# Designing a minibinder against a DUF3226 protein

The target was a DUF3226 domain-containing protein from Streptobacillus moniliformis.

Target sequence: MNNEMVIFIVEGESDWIYIKKYITELEQNNIKTKKTVRYICSKGKGNLIKKYNVEIKQSKNVVNHYIIVFDVDETTDKQNDEILELVSNSKINNLKLDFIFFNSNIENVFGVSTIDKKKTKISRNFSFQNIIIDSTEFKKENIYEKGSNLYTVIRKILCI

Starting binder: MSRRRRRRRRRRIRNQLIIIAVLVNQSIDDDDSELVQPLPPIVRAIRIGERNPEEGIELLEKVKRQGITKSPRRFASLISLFIEAVRKLQ

Co-folded model of the target and the binder:
Amino acid sequence: MNNEMVIFIVEGESDWIYIKKYITELEQNNIKTKKTVRYICSKGKGNLIKKYNVEIKQSKNVVNHYIIVFDVDETTDKQNDEILELVSNSKINNLKLDFIFFNSNIENVFGVSTIDKKKTKISRNFSFQNIIIDSTEFKKENIYEKGSNLYTVIRKILCI
Amino acid sequence: MSRRRRRRRRRRIRNQLIIIAVLVNQSIDDDDSELVQPLPPIVRAIRIGERNPEEGIELLEKVKRQGITKSPRRFASLISLFIEAVRKLQ
Repeated sequence: MNNEMVIFIVEGESDWIYIKKYITELEQNNIKTKKTVRYICSKGKGNLIKKYNVEIKQSKNVVNHYIIVFDVDETTDKQNDEILELVSNSKINNLKLDFIFFNSNIENVFGVSTIDKKKTKISRNFSFQNIIIDSTEFKKENIYEKGSNLYTVIRKILCI
Repeated sequence: MSRRRRRRRRRRIRNQLIIIAVLVNQSIDDDDSELVQPLPPIVRAIRIGERNPEEGIELLEKVKRQGITKSPRRFASLISLFIEAVRKLQ
């Protein structure tokens, strides 16, 4: 049996906190994932793809499935080009790789204000009160409205 | 249009292209991944379309006709979003 590890590459700790809470909420209504889940923080703008490339070179003895998580509004032109190139080649290169976007950003999708407040503290206090975790907003197929493909990717990759 | 407004518009369109590319990647059936890979020619067509929208659109129409997946209507719908995005780069 394959002991695949799922590794989320995120820009910051607050992003992971939202995603982990989302996974936990989904598991409460479904089944608990049997996959090992970890995250890596890229720590800075434009470092997501660089961090991914370092990770795949350093991976040994473990089959890893990577998920690159990015906010749409904070992507530089260089990072945009790098993501487009990786997405376009991921299937042809047979990469175990998926992508989660947040349009415009993760706080916007989760309905959280960050004006004048630390993102990490806000994320730790976040709770699902009036958010429907399997709504169309999390299954995004409309490029013009806020939303994410978070639900679709999590259900597929973590087998929830 | 000021340099700041032009930069914001171009960035917004590029953000839409990333979203579309991710959604196309999701729609490709893993069983179909070894046959025809549509995203590399799509990304190339988008780059060409930034400087020559008519040429970029012509290339995207060719990709649309390839019919790569078990869900060709969904695929064609996603490619039409790329064509719309290239037109907005004008």

Every structure and binding outcome here was computed, with no measurements behind it.

## Variant 1

Arg14→Gln with Leu39→Ala moved predicted binding downward. In the binder's first helix, Arg14 had formed a salt bridge with target Asp81 and a backbone hydrogen bond to Asn80; neutral glutamine kept neither. In the second helix, alanine lost leucine's packing against target Val87 and Ser88. Either loss could have mattered.

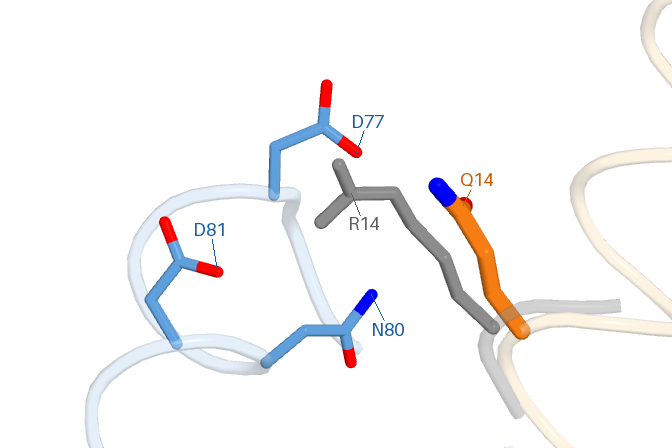
Arg14→Gln near target Asp77, Asn80 and Asp81, with the old side chain gray, the new one orange and target residues blue. Each close-up shows one of several predicted models, with close polar atoms joined by dashes; some don't hold up in repeat predictions, and the text doesn't count them.

## Variant 2

For Ile18→Val with Ala85→Leu, predicted affinity went up. Valine kept the first helix against target Phe70 and Asn80 and added Ile83 and Leu84. In the fourth helix, leucine reached target Ile143, where alanine had made no lasting contact. Extra hydrophobic packing probably helped, and this became the parent sequence.

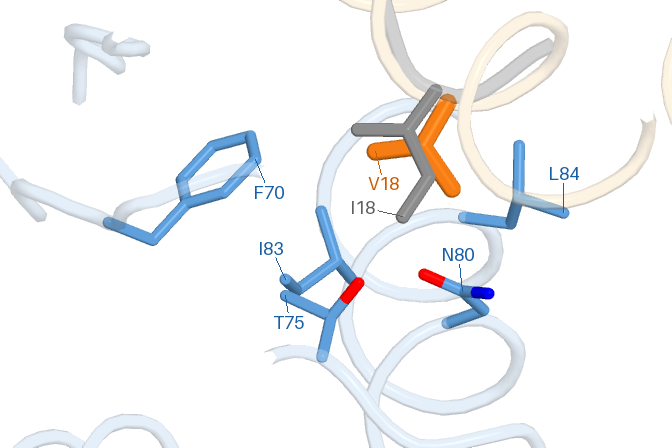
Ile18→Val beside target Phe70, Asn80, Ile83 and Leu84.

## Variant 3

Arg11→Tyr with Asp30→Glu seemed to hurt modelled binding badly. Binder Arg11 had hydrogen-bonded to the backbone of target Thr75, rested on Thr76 and paired with Asp77. Uncharged tyrosine only grazed this acidic region. Binder Asp30, in a loop, had little contact to lose, making position 11 the likelier cause.

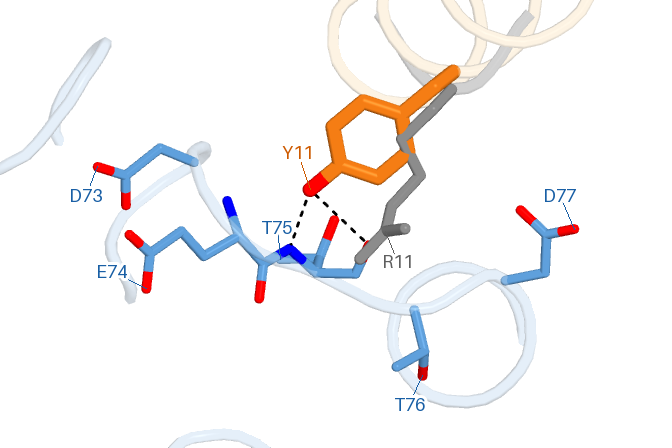
Arg11→Tyr along target residues Asp73 to Asp77.

## Variant 4

The combined effect of Asn15→Met, Val18→Thr, Gln26→Asn and Pro40→Leu was very unfavorable for predicted binding. Methionine lost asparagine's hydrogen bonds to target Val72, Thr75 and Asn80, while the more polar threonine gave up Phe70 and Asn80. Binder Asn26 exchanged target Asn149 and Thr152 for a backbone hydrogen bond with Lys156, and binder Leu40 touched target Ile92 instead of Ser88.

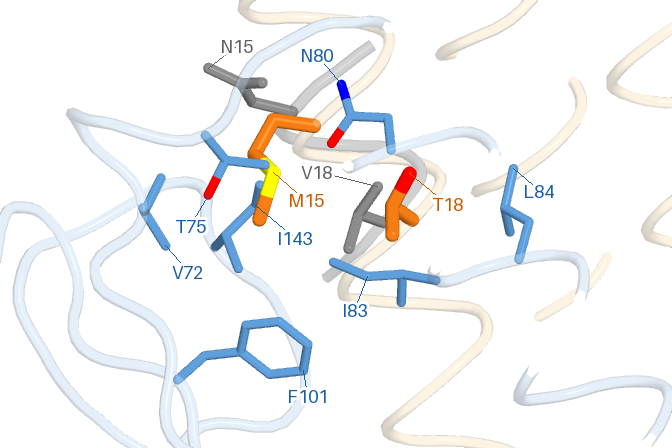
Asn15→Met and Val18→Thr near target Val72, Thr75, Asn80, Ile83 and Leu84.

## Variant 5

The variant carrying Ala21→Trp, Leu23→Thr, Gln26→Phe and Ile28→Asp was predicted to bind far worse than the parent sequence. Tryptophan gained contacts with target Leu84, Val87 and Ser88, and phenylalanine with Val87, Asp98 and Phe99. However, binder position 23 lost target Phe101, position 26 its hydrogen bond to Asn149, and position 28 its packing on Lys91. The added aromatic surface apparently could not compensate.

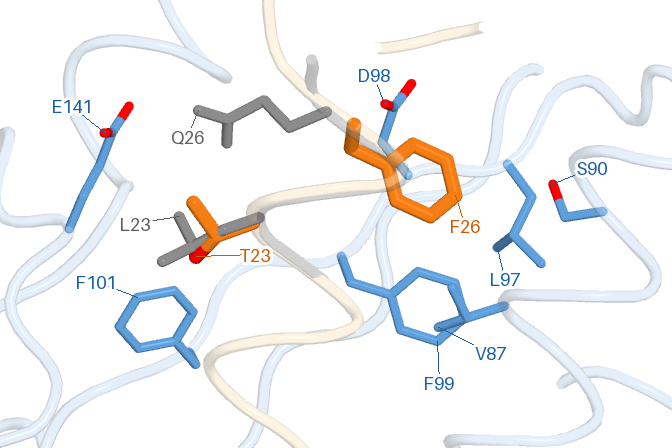
Gln26→Phe and Leu23→Thr near target Val87, Asp98, Phe99, Phe101 and Glu141.

## Variant 6

Incorporating Gln26→Glu, Asp30→Glu, Leu81→Ala and Lys88→Glu reduced expected affinity. Binder Glu26 kept the hydrogen bond to target Asn149 but left Thr152, and binder Ala81 gained contacts with target Ile143 and Tyr144. Binder positions 30 and 88 lost only faint contacts, and Pro40 slipped off target Ser88. These small shifts did not clearly explain the decline.

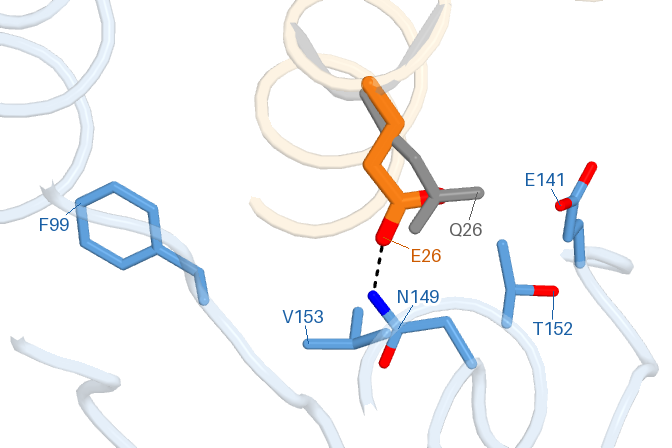
Gln26→Glu beside target Asn149 and Thr152.

## Variant 7

Arg14→His, Asn15→Phe, Val18→Glu and Gln26→Met sent predicted binding sharply downward, leaving no reliable model of the complex. Binder Arg14 had been pairing with target Asp77, and Asn15 and Gln26 had supplied hydrogen bonds. Removing these while placing a charge near target Phe70, Ile83 and Leu84 plausibly disrupted the first helix's fit.

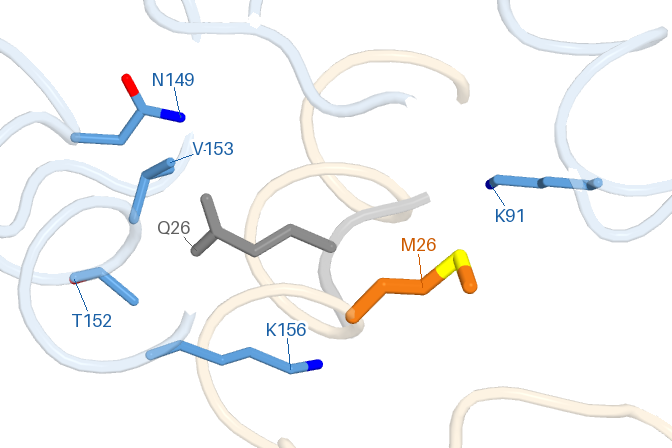
Gln26→Met with target Lys91, Asn149, Thr152, Val153 and Lys156.

## Variant 8

With Arg11→Lys, Val22→Ile, Pro38→Leu and Glu50→Lys, predicted affinity rose greatly. Lysine at binder position 11 kept the bonds to target Thr75 and Asp77. Isoleucine, one carbon larger than valine, retained target Phe70, Phe99 and Phe101 and added Ile83. Binder Lys50 only brushed target Asp81 and Leu84, though its positive charge may have suited that acidic helix, and binder Leu38 made no stable contact.

Elsewhere, binder Ile28 gained a backbone hydrogen bond with target Lys91, and binder Val36 settled against target Lys91 and Ile92. Some contacts faded, including binder Val18's with target Phe70. No substitution could be credited alone, and all four entered the new parent sequence.

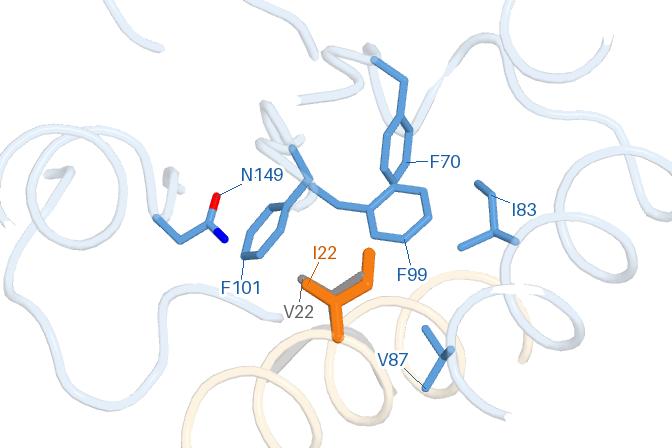
Val22→Ile among target Phe70, Ile83, Phe99 and Phe101.

## Variant 9

Asn15→Phe with Val18→Gln appeared to weaken modelled binding. Phenylalanine lay against target Val72 and Asp73 but could not reproduce asparagine's hydrogen bonds to Thr75 and Asn80. Glutamine bonded to target Asn80 and reached Phe70, yet lost Leu84. Binder Lys11 also lost its bond to target Thr75, suggesting a disturbed polar network.

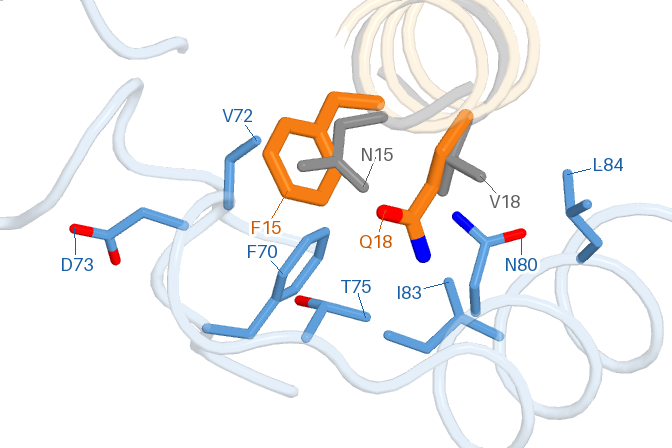
Val18→Gln and Asn15→Phe near target Phe70, Val72, Asp73, Thr75 and Asn80.

## Variant 10

Together, Arg14→Lys, Gln26→Asp, Asp30→Asn and Leu81→Ile were strongly unfavorable for predicted binding. Binder position 14 lost its salt bridge to target Asp77 despite staying positive, and the shorter Asp26 missed target Asn149, so reach may have mattered at both. Binder position 30 lost the parent's salt bridge with target Lys91, while Ile81 kept its packing on target Tyr144.

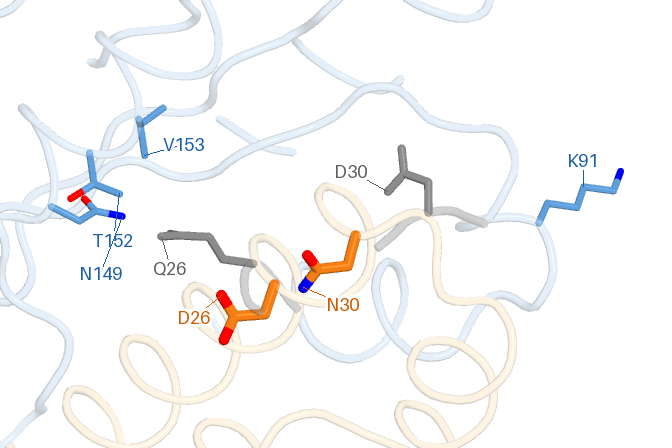
Gln26→Asp and Asp30→Asn with target Lys91, Asn149, Thr152 and Val153.

## Variant 11

The Gln26→Glu and Ile28→Val variant was predicted to bind about as well as the parent sequence, which stayed in place. Glutamate matches glutamine in length and preserved the hydrogen bond to target Asn149. Valine kept the loop's backbone hydrogen bond with target Lys91, which apparently did not need the larger side chain.

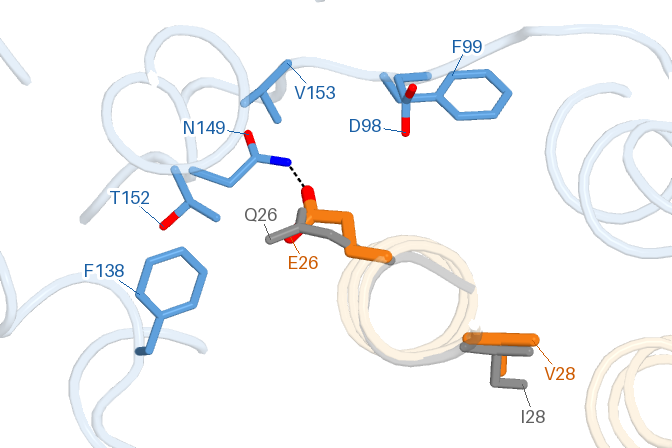
Gln26→Glu and Ile28→Val near target Asp98, Phe99, Asn149 and Thr152.

## Variant 12

Introducing Ile19→Trp and Gln26→Thr lowered expected affinity. Tryptophan kept target Val72, Phe101 and Asn103 but traded Tyr144 for Ile143. Its bulk may have displaced nearby binder Asn15, which lost target Val72 and Thr75. Threonine exchanged target Asn149 for Thr152 and Lys156, and binder Asp30 came close to the like-charged target Asp98.

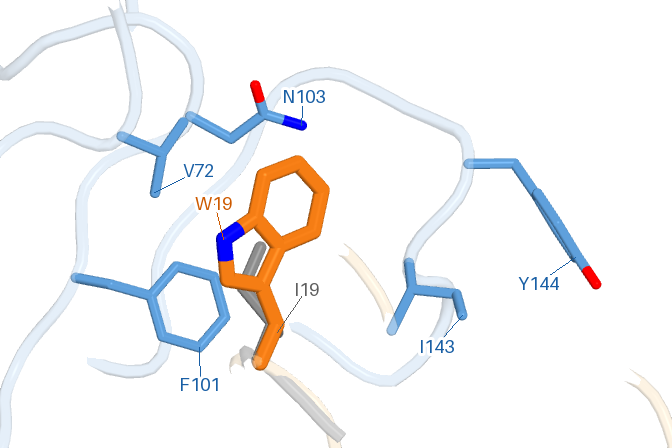
Ile19→Trp among target Val72, Phe101, Asn103, Ile143 and Tyr144.

## Variant 13

Ile19→Val with Ile20→Val left predicted binding roughly level, and neither was kept. Both valines still packed against target Tyr144, and binder Val19 retained target Val72 and Phe101 while losing Asn103. Binder Asn15 now touched target Thr75 without a hydrogen bond. Smaller branched side chains seemed sufficient here.

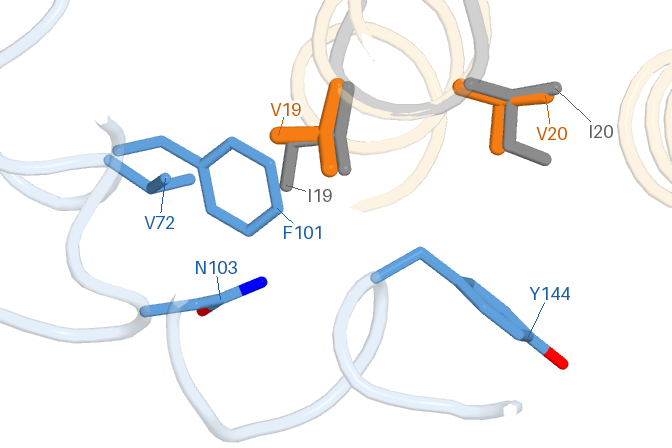
Ile19→Val and Ile20→Val beside target Val72, Phe101, Asn103 and Tyr144.

## Variant 14

For Ile28→Pro, Pro40→Thr, Arg47→Val and Lys50→Trp, predicted affinity fell steeply. Proline, which lacks a backbone NH, lost the loop's hydrogen bond with target Lys91, and threonine loosened the packing on Ile92. Valine touched target Asp81 but could not replace arginine's hydrogen bond to its backbone or salt bridge with Glu85. Tryptophan found no partner, and binder Asn15 lost its hydrogen bonds too.

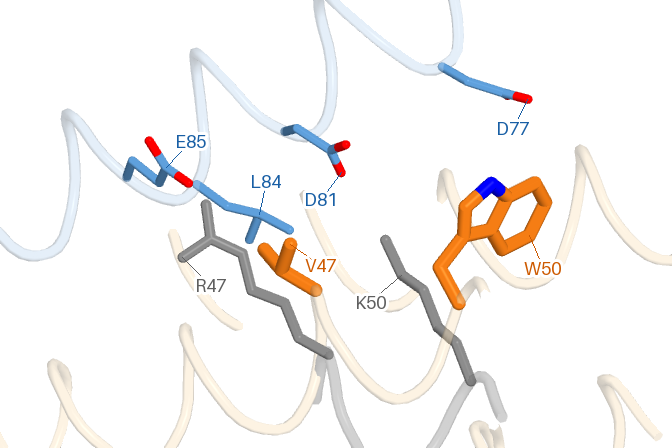
Arg47→Val and Lys50→Trp facing target Asp77, Asp81, Leu84 and Glu85.

## Variant 15

Asp30→Asn with Leu81→Lys looked neutral for modelled binding, so the parent sequence remained. Asparagine replaced the salt bridge to target Lys91 with simple packing, and lysine gave up leucine's contact with target Tyr144. Both interactions seemed dispensable, pointing to binder positions 14 and 26 as likelier causes of the drop in variant 10.

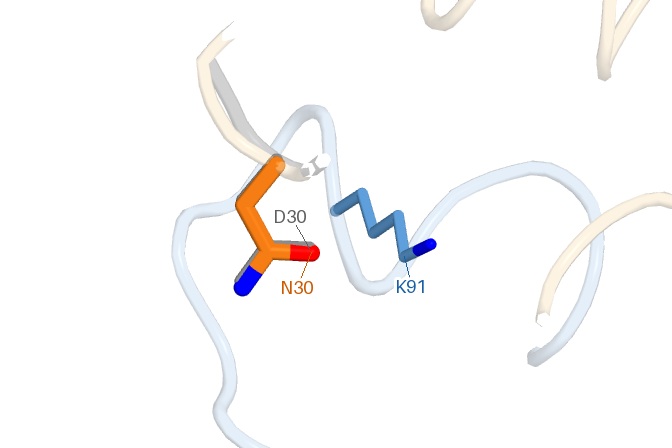
Asp30→Asn beside target Lys91.

## Variant 16

The joint effect of Asn15→His, Val18→Ile, Ile22→Glu and Ile46→Val was severely unfavorable for predicted binding, and no trustworthy bound arrangement emerged. Binder Ile22 had nestled among target Phe70, Ile83, Phe99 and Phe101, where burying a charge would probably be costly. Replacing the hydrogen-bonding Asn15 may have added to the damage; the other two substitutions were conservative.

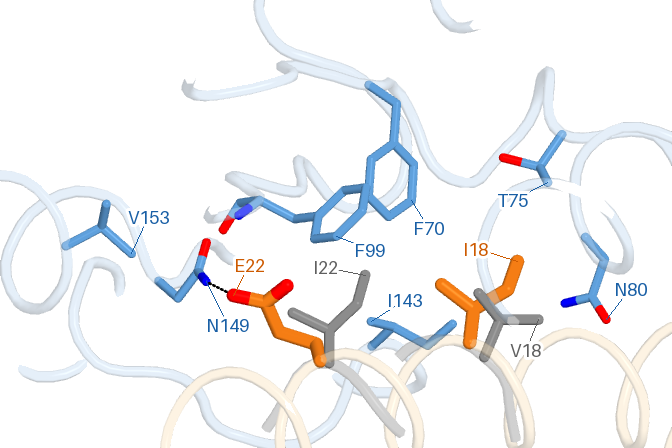
Ile22→Glu and Val18→Ile with target Phe70, Asn80 and Phe99.

## What the predictions favor

The best design was variant 8, predicted to bind far better than the starting binder. It carried Arg11→Lys, Ile18→Val, Val22→Ile, Pro38→Leu, Glu50→Lys and Ala85→Leu.

Final binder: MSRRRRRRRRKRIRNQLVIIAILVNQSIDDDDSELVQLLPPIVRAIRIGKRNPEEGIELLEKVKRQGITKSPRRFASLISLFIELVRKLQ

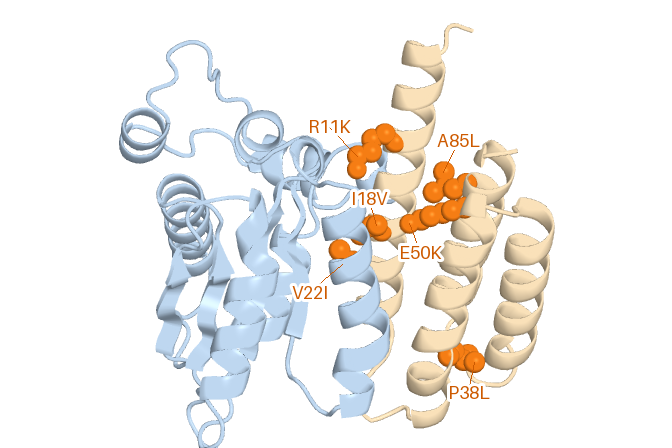
The final complex, with the target pale blue, the binder pale orange and side chains that differ from the start as orange spheres.

Substitutions always came in groups, so preferences at single positions are inferences. The predictions favored a first helix with branched hydrophobic side chains: valine at binder position 18 against target Ile83 and Leu84, isoleucine at 22 against Phe70, Phe99 and Phe101, and isoleucine or valine at 19 and 20 against Tyr144. Binder Leu23 completed this face on target Phe101.

Around that core, the models favored binder Lys11 and Arg14 opposite target Asp77, and binder Arg47 opposite target Glu85. They preferred asparagine at binder position 15 for target Thr75 and Asn80, and glutamine or glutamate at 26 to reach target Asn149. Binder position 28 accepted isoleucine or valine beside target Lys91, while 30 and 81 showed some tolerance.

The predictions argued against polar or charged side chains at binder positions 18 and 22, bulky ones at 15 and 19, shorter ones at 26, proline at 28, and removing the positive charges that face the target's acidic helix.